Mutating an antibody Fv against a Crp/Fnr family regulator

The target is a Crp/Fnr family transcriptional regulator from Spirochaetaceae, possibly a single domain of it.

Target sequence: MSDLFTHLGEDFLERLGEGLPAREIPRGTILFVEGQEGDHFFCLLRGQVRLFRSTGDGREVTLHMVEAGDLFAEIVLFERDTYPASAVAVEDSLVRAIPRGRLLGLLAEAPLREEFIRNLVGKMRFLSQQLYVLATMDVRQRLARFLAVRFGQVPLITLDLNKQETAAAISVRPETLSRALASLKDQGLLRWSGKTITVDPRFWEDL

Starting Fv, with each chain numbered sequentially: VH: DVQLQESGPGLVKPSQSLSLTCTVTGYSITNGHEWNWIRQFPGNELEWMGYISPSGSASYNPSLKSRISITRDTSKNQFFLQLNPVTTEDTATYYCARLDYASLALDYWGQGTLVTVSA VL: DIKMTQSPSLMSASPGEKVTMTCSASSSVGSSYWYQQKPRSSPKPWIYLTSKLASGVPARFSGSGSGTSYSLTISSMEAEDAATYYCQQSDTIPLTFGAGTKLEIK

The two are predicted to dock like this:
Amino acid sequence: MSDLFTHLGEDFLERLGEGLPAREIPRGTILFVEGQEGDHFFCLLRGQVRLFRSTGDGREVTLHMVEAGDLFAEIVLFERDTYPASAVAVEDSLVRAIPRGRLLGLLAEAPLREEFIRNLVGKMRFLSQQLYVLATMDVRQRLARFLAVRFGQVPLITLDLNKQETAAAISVRPETLSRALASLKDQGLLRWSGKTITVDPRFWEDL
Amino acid sequence: DVQLQESGPGLVKPSQSLSLTCTVTGYSITNGHEWNWIRQFPGNELEWMGYISPSGSASYNPSLKSRISITRDTSKNQFFLQLNPVTTEDTATYYCARLDYASLALDYWGQGTLVTVSA
Amino acid sequence: DIKMTQSPSLMSASPGEKVTMTCSASSSVGSSYWYQQKPRSSPKPWIYLTSKLASGVPARFSGSGSGTSYSLTISSMEAEDAATYYCQQSDTIPLTFGAGTKLEIK
Repeated sequence: MSDLFTHLGEDFLERLGEGLPAREIPRGTILFVEGQEGDHFFCLLRGQVRLFRSTGDGREVTLHMVEAGDLFAEIVLFERDTYPASAVAVEDSLVRAIPRGRLLGLLAEAPLREEFIRNLVGKMRFLSQQLYVLATMDVRQRLARFLAVRFGQVPLITLDLNKQETAAAISVRPETLSRALASLKDQGLLRWSGKTITVDPRFWEDL
Repeated sequence: DVQLQESGPGLVKPSQSLSLTCTVTGYSITNGHEWNWIRQFPGNELEWMGYISPSGSASYNPSLKSRISITRDTSKNQFFLQLNPVTTEDTATYYCARLDYASLALDYWGQGTLVTVSA
Repeated sequence: DIKMTQSPSLMSASPGEKVTMTCSASSSVGSSYWYQQKPRSSPKPWIYLTSKLASGVPARFSGSGSGTSYSLTISSMEAEDAATYYCQQSDTIPLTFGAGTKLEIK
């Protein structure tokens, strides 16, 4: 999973940050809030930053967890002069605030532009994977209820259905169930092998 | 609303220490941004002196580095300037100001306090 | 240190005139920041991020520039615009200000 995500090269990051001060951002520090005006983006040198939005009822929705070596807020440079989300350091962090003109200057060089585009494509693929995980949570609830009703909340289930029949029973397409089973296996919650399902107790927690 | 207010003695003798307080309301100095001291000389020249970060790390103008200290009291939401020793050339109006992380603008300023250094 | 050089140091304008003042940085900066100061008052944020007006600033003000060359423009001078204007850079430490342009009403 981590190998699907393309990171910017060390040379790119060094050129991008050349001569700019590193800023210490303690755990819990707000860098910017949604809607705030700015023309800088940031490079995370150490630590971790959470990007989020608030809903109308005050809940926070995490959009992305920024890792060291990554840029964040760079999209504001191309679309708007406002930040589309809020940013908070979730551990003691070190960042550089980078003027947009620095990035635009580097993108005039074709090899650096191509590297930046590959990084954006990698972020899009990661987001696509997160959407896939979210879609399978509804399938997980349907699957968990189906298995609980038919077999009980037990750690080992011997099936009398195949995957296609199970998908029909919970009203999803077979490929949707197949993706959900792969995701549940990767999470260690459920493994389907032949006619046997092995179930971790955590799989039932949403019932 | 964010407000900053400087306080401290208006008269200091040469070779002594200048100590000023900035009291911040409407935002915790540990929650973000950079908390700056700026002074304006009688000829109206503005000089950035330094800042303190939300973590308590300080950064100083190299021209002042041997004489300046910026500290804080997080329980009172205050940060402090110390300049030691002072000369008559340190006579100025002293401002505290917040530097916003997103824009890098000094977006809120105090009203300023005049400090006269004379014998 | 990045030196900010403002020009002119003093200027006058009649009501309705267009006013332009400049700020030159000794090396490239990402944005300029401008402050208005009237006598016995603290500097007030006026223009930030080169071209964005601070809260309460009249629409007759504008800012522009890039790299080493920045300007503040008043499209039609009003008496209340008489003040000293400072430019500033926030790219590098120490933060540095221009010496100011004093704008007087004729």

All structures and binding effects here come from computer modelling, not measurement.

Identify the impact of heavy-chain P54->K/light-chain K52->T on binding strength. In the starting design, our baseline, the CDR-H2 proline rests against target P26, and the CDR-L2 lysine forms a salt bridge with target D81.

Prediction: Binding strength decreases sharply, and no reliable pose emerges. Losing either the rigid ring or the charge pair could be responsible. The baseline stays.

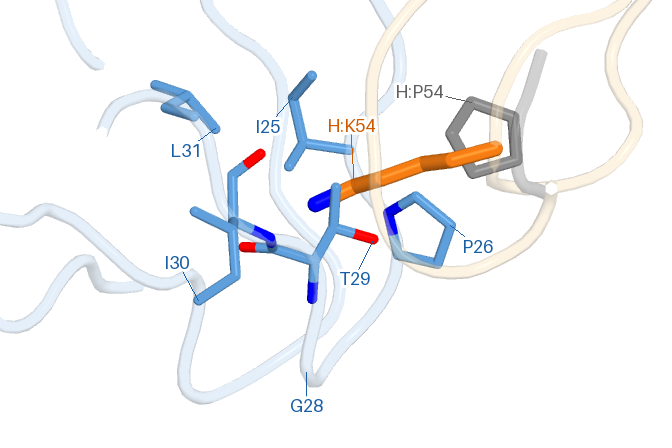
Heavy-chain P54->K on the baseline's pose near target P26, with the old side chain gray, the new one orange and target residues blue. Only one of the repeated predictions is pictured each time, with dashes for its possible hydrogen bonds; the discussion ignores those that don't recur across predictions.

Is heavy-chain H33->Y/D100->Q better, worse or the same as the baseline? H33 in CDR-H1 has no stable target contact, and D100 in CDR-H3 only grazes target Q36.

Prediction: Better. Heavy-chain Q100 hydrogen-bonds to target Q36, while Y33 still makes no lasting contact. A neutral amide may suit this spot, close to acidic target E37, better than a carboxylate, though neither mutation is tested alone. This variant becomes the baseline.

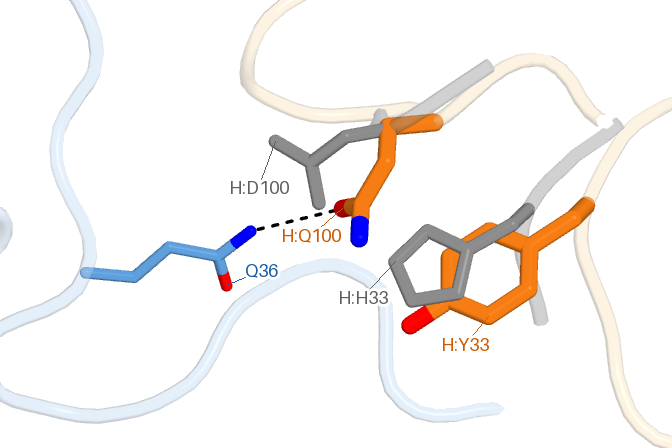
Heavy-chain H33->Y/D100->Q with target Q36.

Would light-chain Y33->T/Y48->W help or hurt the interaction? Y33 in CDR-L1 brushes target H40, while framework Y48 lies against target E37 and hydrogen-bonds to it.

Prediction: It would hurt a great deal, leaving no dependable pose. Tryptophan may be too bulky, or threonine too small to support the neighbouring loops. Both mutations are dropped.

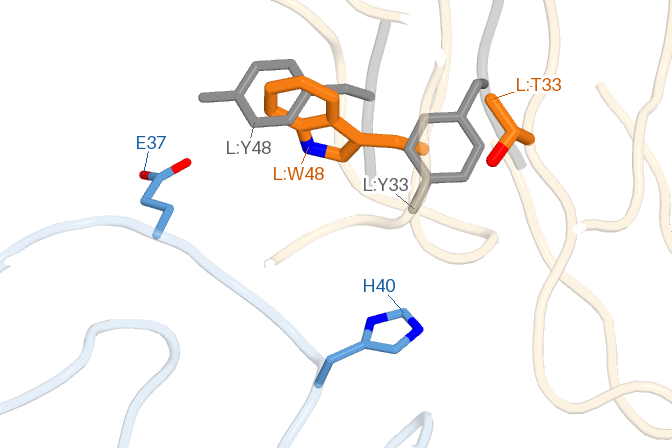
Light-chain Y33->T/Y48->W with target E37 and H40.

How does light-chain Y48->N/L49->F change affinity? Y48 hydrogen-bonds to target E37, and L49 in CDR-L2 covers target E37, G38 and D39.

Prediction: It probably leaves affinity about unchanged. Light-chain N48 loses touch with the target, and F49 lies on target G38, D39 and D81. Heavy-chain Y101 and A102 gain contacts with target F42 and H40, respectively, while hydrogen bonds to target E24 and T29 disappear. Gains and losses seem to cancel, so the bond to target E37 looks replaceable. The baseline stays.

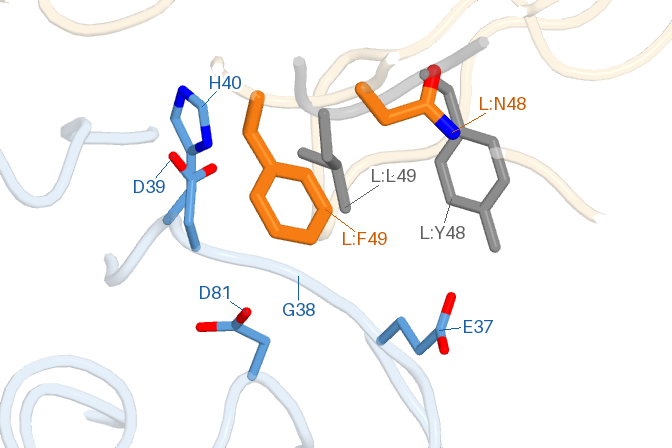
Light-chain Y48->N/L49->F with target E37, G38, D39, H40 and D81.

Identify the impact of heavy-chain S59->T/L104->I on binding strength. S59 in CDR-H2 has no regular partner on the target, and L104 in CDR-H3 sits against target R23, H40 and A97.

Prediction: Binding strength increases. Heavy-chain I104 keeps only target H40, T59 stays out of contact, and Y101 gains packing on target E24. The hydrogen bonds from heavy-chain S57 to target E24 and from Q100 to target Q36 vanish. These contacts do not explain the gain, though beta-branched side chains might steady the local backbone. Both mutations enter the baseline.

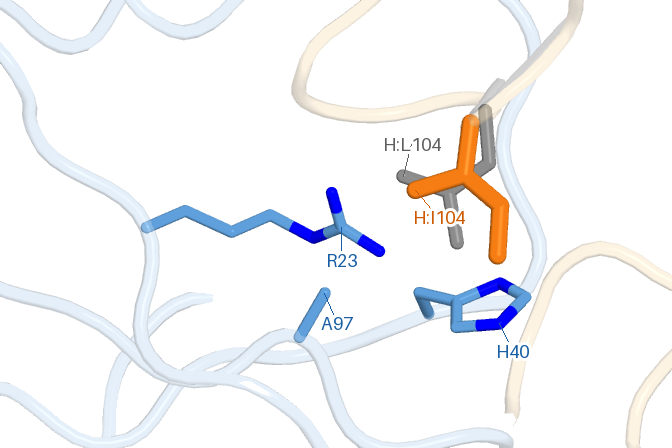
Heavy-chain L104->I with target R23, H40 and A97.

Is heavy-chain S53->N/light-chain Y33->N better, worse or the same as the baseline? The CDR-H2 serine hydrogen-bonds to target E24, and the tyrosine just reaches target H40.

Prediction: Much worse, with no convincing pose. Asparagine may be too long for the serine's place. Light-chain Y33 is also replaced in an earlier large loss, hinting at a structural role. Neither mutation is kept.

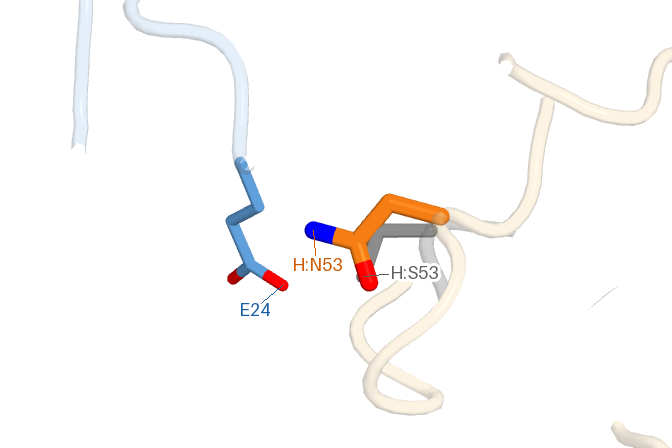
Heavy-chain S53->N on the baseline's pose, with target E24.

Would heavy-chain G32->D/I104->M help or hurt the interaction? G32 in CDR-H1 skims target P26 and T29, and I104 rests on target H40.

Prediction: It would hurt badly, and the pose becomes uncertain. Aspartate adds bulk and charge where there may be room only for glycine, and flexible methionine may fit less snugly than a branched side chain. The baseline stands.

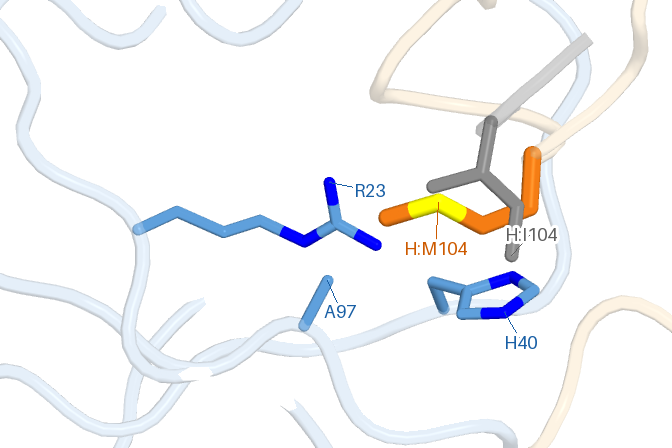
Heavy-chain I104->M with target R23, H40 and A97.

How does heavy-chain Y27->P/E34->Q change affinity? Both lie in CDR-H1, where Y27 has no persistent target contact and E34 forms a salt bridge with target R23.

Prediction: It probably lowers affinity greatly, and no trustworthy pose is found. Glutamine keeps glutamate's shape but lacks the charge that pairs with arginine. Proline could also distort the loop, so the cause remains open. The variant is set aside.

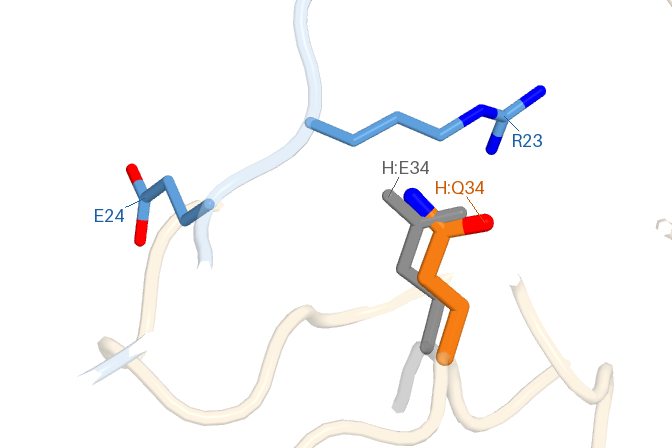
Heavy-chain E34->Q on the baseline's pose, with target R23 and E24.

Identify the impact of heavy-chain I104->L/light-chain D91->E on binding strength. The isoleucine lies against target H40, to which the CDR-L3 aspartate hydrogen-bonds.

Prediction: Binding strength is essentially unaffected. Heavy-chain L104 regains target R23 and A97. The longer light-chain E91 keeps the hydrogen bond and also reaches target L20 and P99. These conservative swaps appear tolerated together, but wider contact brings no evident benefit. The baseline is retained.

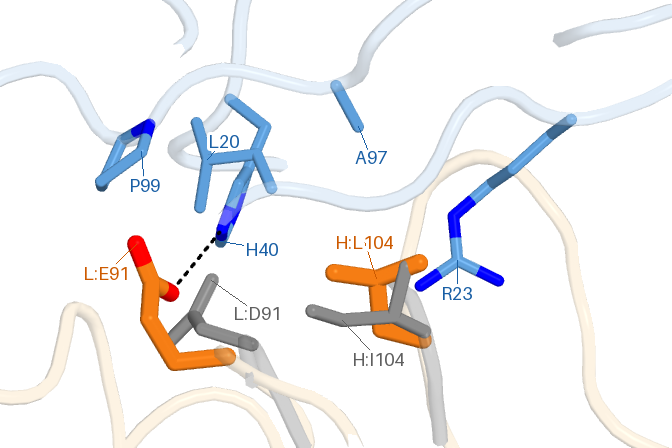
Heavy-chain I104->L/light-chain D91->E with target L20, R23, H40, A97 and P99.

Is heavy-chain Y27->R/T30->Y/I104->R better, worse or the same as the baseline? Y27 has no steady target contact, T30 in CDR-H1 grazes target P26, and I104 sits on target H40.

Prediction: Far worse, without a reliable pose. Arginine at heavy-chain 104 would bring positive charge near target R23, and the other mutations may reshape CDR-H1. Any could contribute, and none is carried forward.

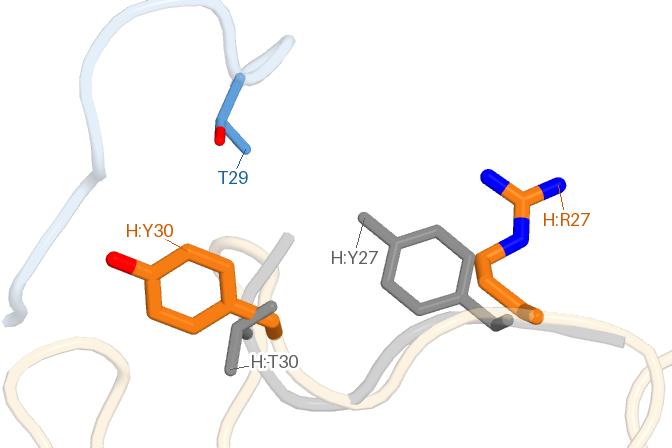
Heavy-chain Y27->R/T30->Y on the baseline's pose, with target T29.

Would heavy-chain Y101->S/light-chain Y48->R help or hurt the interaction? The CDR-H3 tyrosine lies across target E24, I25 and L31 and hydrogen-bonds to the E24 backbone. The framework tyrosine hydrogen-bonds to target E37.

Prediction: It would hurt severely, with no credible pose. Serine can neither cover that hydrophobic patch nor match tyrosine's reach, a plausible cause, although the arginine may also fit poorly. The baseline stays.

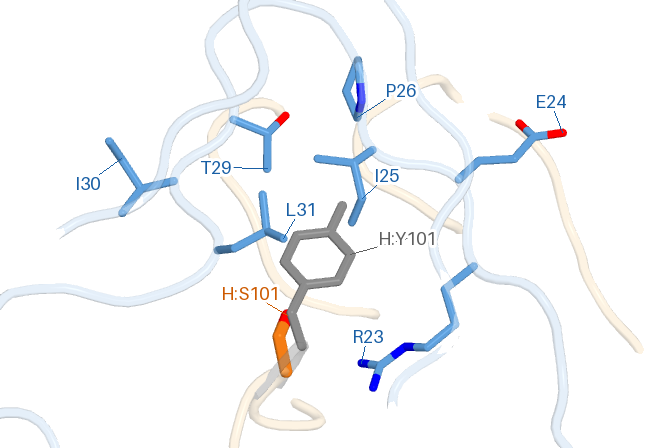
Heavy-chain Y101->S with target R23, E24, I25, T29 and L31.

How does heavy-chain N31->S/E34->D/A105->E change affinity? N31 in CDR-H1 hydrogen-bonds through its backbone to target T29, E34 pairs with target R23, and A105 in CDR-H3 makes no stable contact.

Prediction: It probably raises affinity. Heavy-chain S31 and D34 preserve those interactions, and E105 has no lasting target partner. Heavy-chain S55 gains a backbone hydrogen bond to target E24, and L99 now packs against target R23 and bonds to it through the backbone. The shorter acid may let this target strand settle closer, though the effects are not separated. All three mutations join the baseline.

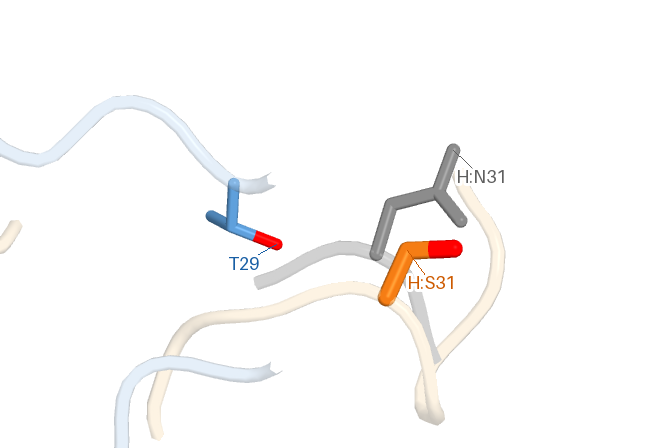
Heavy-chain N31->S with target T29.

Identify the impact of heavy-chain S31->Y/L99->R on binding strength. S31 has the backbone hydrogen bond to target T29, and L99 in CDR-H3 has both packing and a backbone hydrogen bond with target R23.

Prediction: Binding strength decreases greatly. Those interactions survive, and heavy-chain Y101 even adds contacts with target R23 and T29. However, heavy-chain R99 places a positive charge beside target R23, and repulsion is a likely contributor, with the larger Y31 another possibility. The baseline holds.

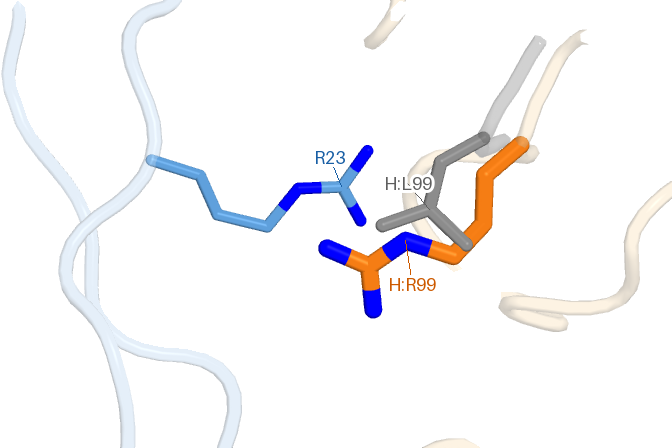
Heavy-chain L99->R with target R23.

Is heavy-chain L99->D/Y101->F/light-chain I93->V better, worse or the same as the baseline? L99 leans on target R23. Y101 covers target R23, E24, I25 and L31 and hydrogen-bonds to the E24 backbone. The CDR-L3 isoleucine touches target P21.

Prediction: Much worse, and no dependable pose forms. Aspartate complements arginine's charge but gives up leucine's nonpolar surface, which may matter more. Phenylalanine lacks the hydroxyl, and valine shortens a contact, so the cause is ambiguous. All are discarded.

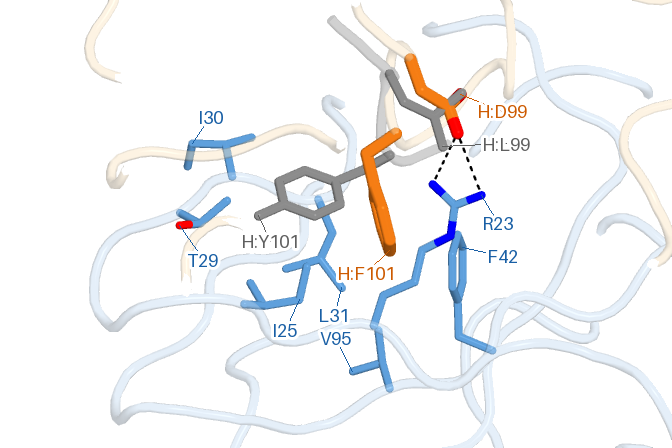
Heavy-chain L99->D/Y101->F with target R23, I25, L31, F42 and V95.

Would heavy-chain D34->E/Y101->F help or hurt the interaction? D34 forms the salt bridge with target R23, and Y101 links the target E24 backbone to the patch around I25 and L31.

Prediction: It would hurt greatly. The salt bridge persists, and heavy-chain F101 reaches target F42 and V95 but loses the bond to E24. Heavy-chain L99 lets go of target R23, and A102 of target Y83. Glutamate at heavy-chain 34 served in earlier baselines, which casts suspicion on the missing hydroxyl, but the longer acid may also undo the close fit. The baseline stays.

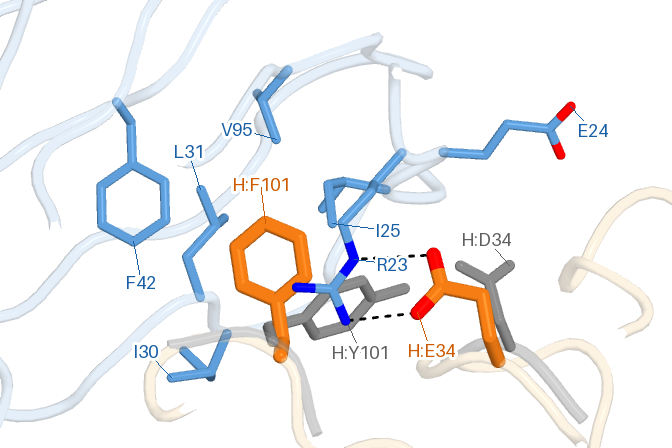
Heavy-chain D34->E/Y101->F with target R23, E24, I25, L31, F42 and V95.

How does heavy-chain S31->H/L99->M change affinity? S31 and L99 make backbone hydrogen bonds to target T29 and R23, respectively, and the leucine also nestles against R23.

Prediction: It probably lowers affinity sharply, leaving the pose unresolved. Methionine is uncharged, so repulsion cannot explain every loss involving heavy-chain 99. Leucine's branched shape may matter, or heavy-chain 31 may not accept a ring. Neither mutation is adopted.

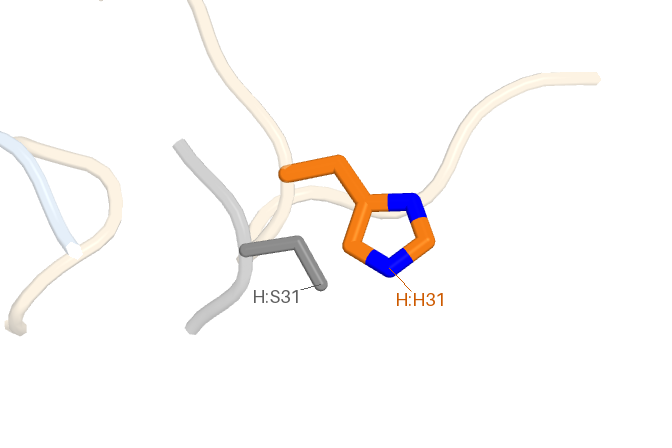
Heavy-chain S31->H, with no target residue close enough to be drawn.

The best design carries heavy-chain N31->S/H33->Y/E34->D/S59->T/D100->Q/L104->I/A105->E and the original light chain. It is predicted to bind far better than the starting Fv, with a confidently modelled interface.

Final sequence: VH: DVQLQESGPGLVKPSQSLSLTCTVTGYSITSGYDWNWIRQFPGNELEWMGYISPSGSATYNPSLKSRISITRDTSKNQFFLQLNPVTTEDTATYYCARLQYASIELDYWGQGTLVTVSA VL: DIKMTQSPSLMSASPGEKVTMTCSASSSVGSSYWYQQKPRSSPKPWIYLTSKLASGVPARFSGSGSGTSYSLTISSMEAEDAATYYCQQSDTIPLTFGAGTKLEIK

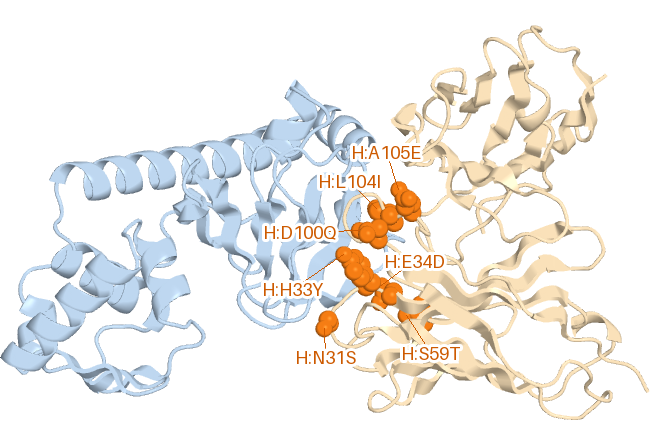
The final complex, with the target pale blue, the binder pale orange and side chains that differ from the start as orange spheres.

The predictions favor a binder that grips the target strand from R23 to I25. Target R23 is best met by an acid at heavy-chain 34, aspartate in the best design, with leucine at 99 and backbone hydrogen bonds from 99 and 100. Tyrosine at heavy-chain 101 supplies a ring for target I25 and L31 and a hydroxyl for the E24 backbone. Serines at heavy-chain 53 and 55 also bond to target E24, while P54 rests on target P26.

At target H40, the predictions favor isoleucine or leucine at heavy-chain 104 and an acid at light-chain 91. Light-chain S31, Y48 and K52 offer polar partners to target D39, E37 and D81, respectively, with some latitude at light-chain 48 and 49.

They argue against positive charge near target R23, neutralizing heavy-chain 34, enlarging heavy-chain 31 or 32, and replacing heavy-chain L99, heavy-chain Y101 or light-chain Y33. Each warning rests on mutations made in combination, so the individual contributions remain inferences.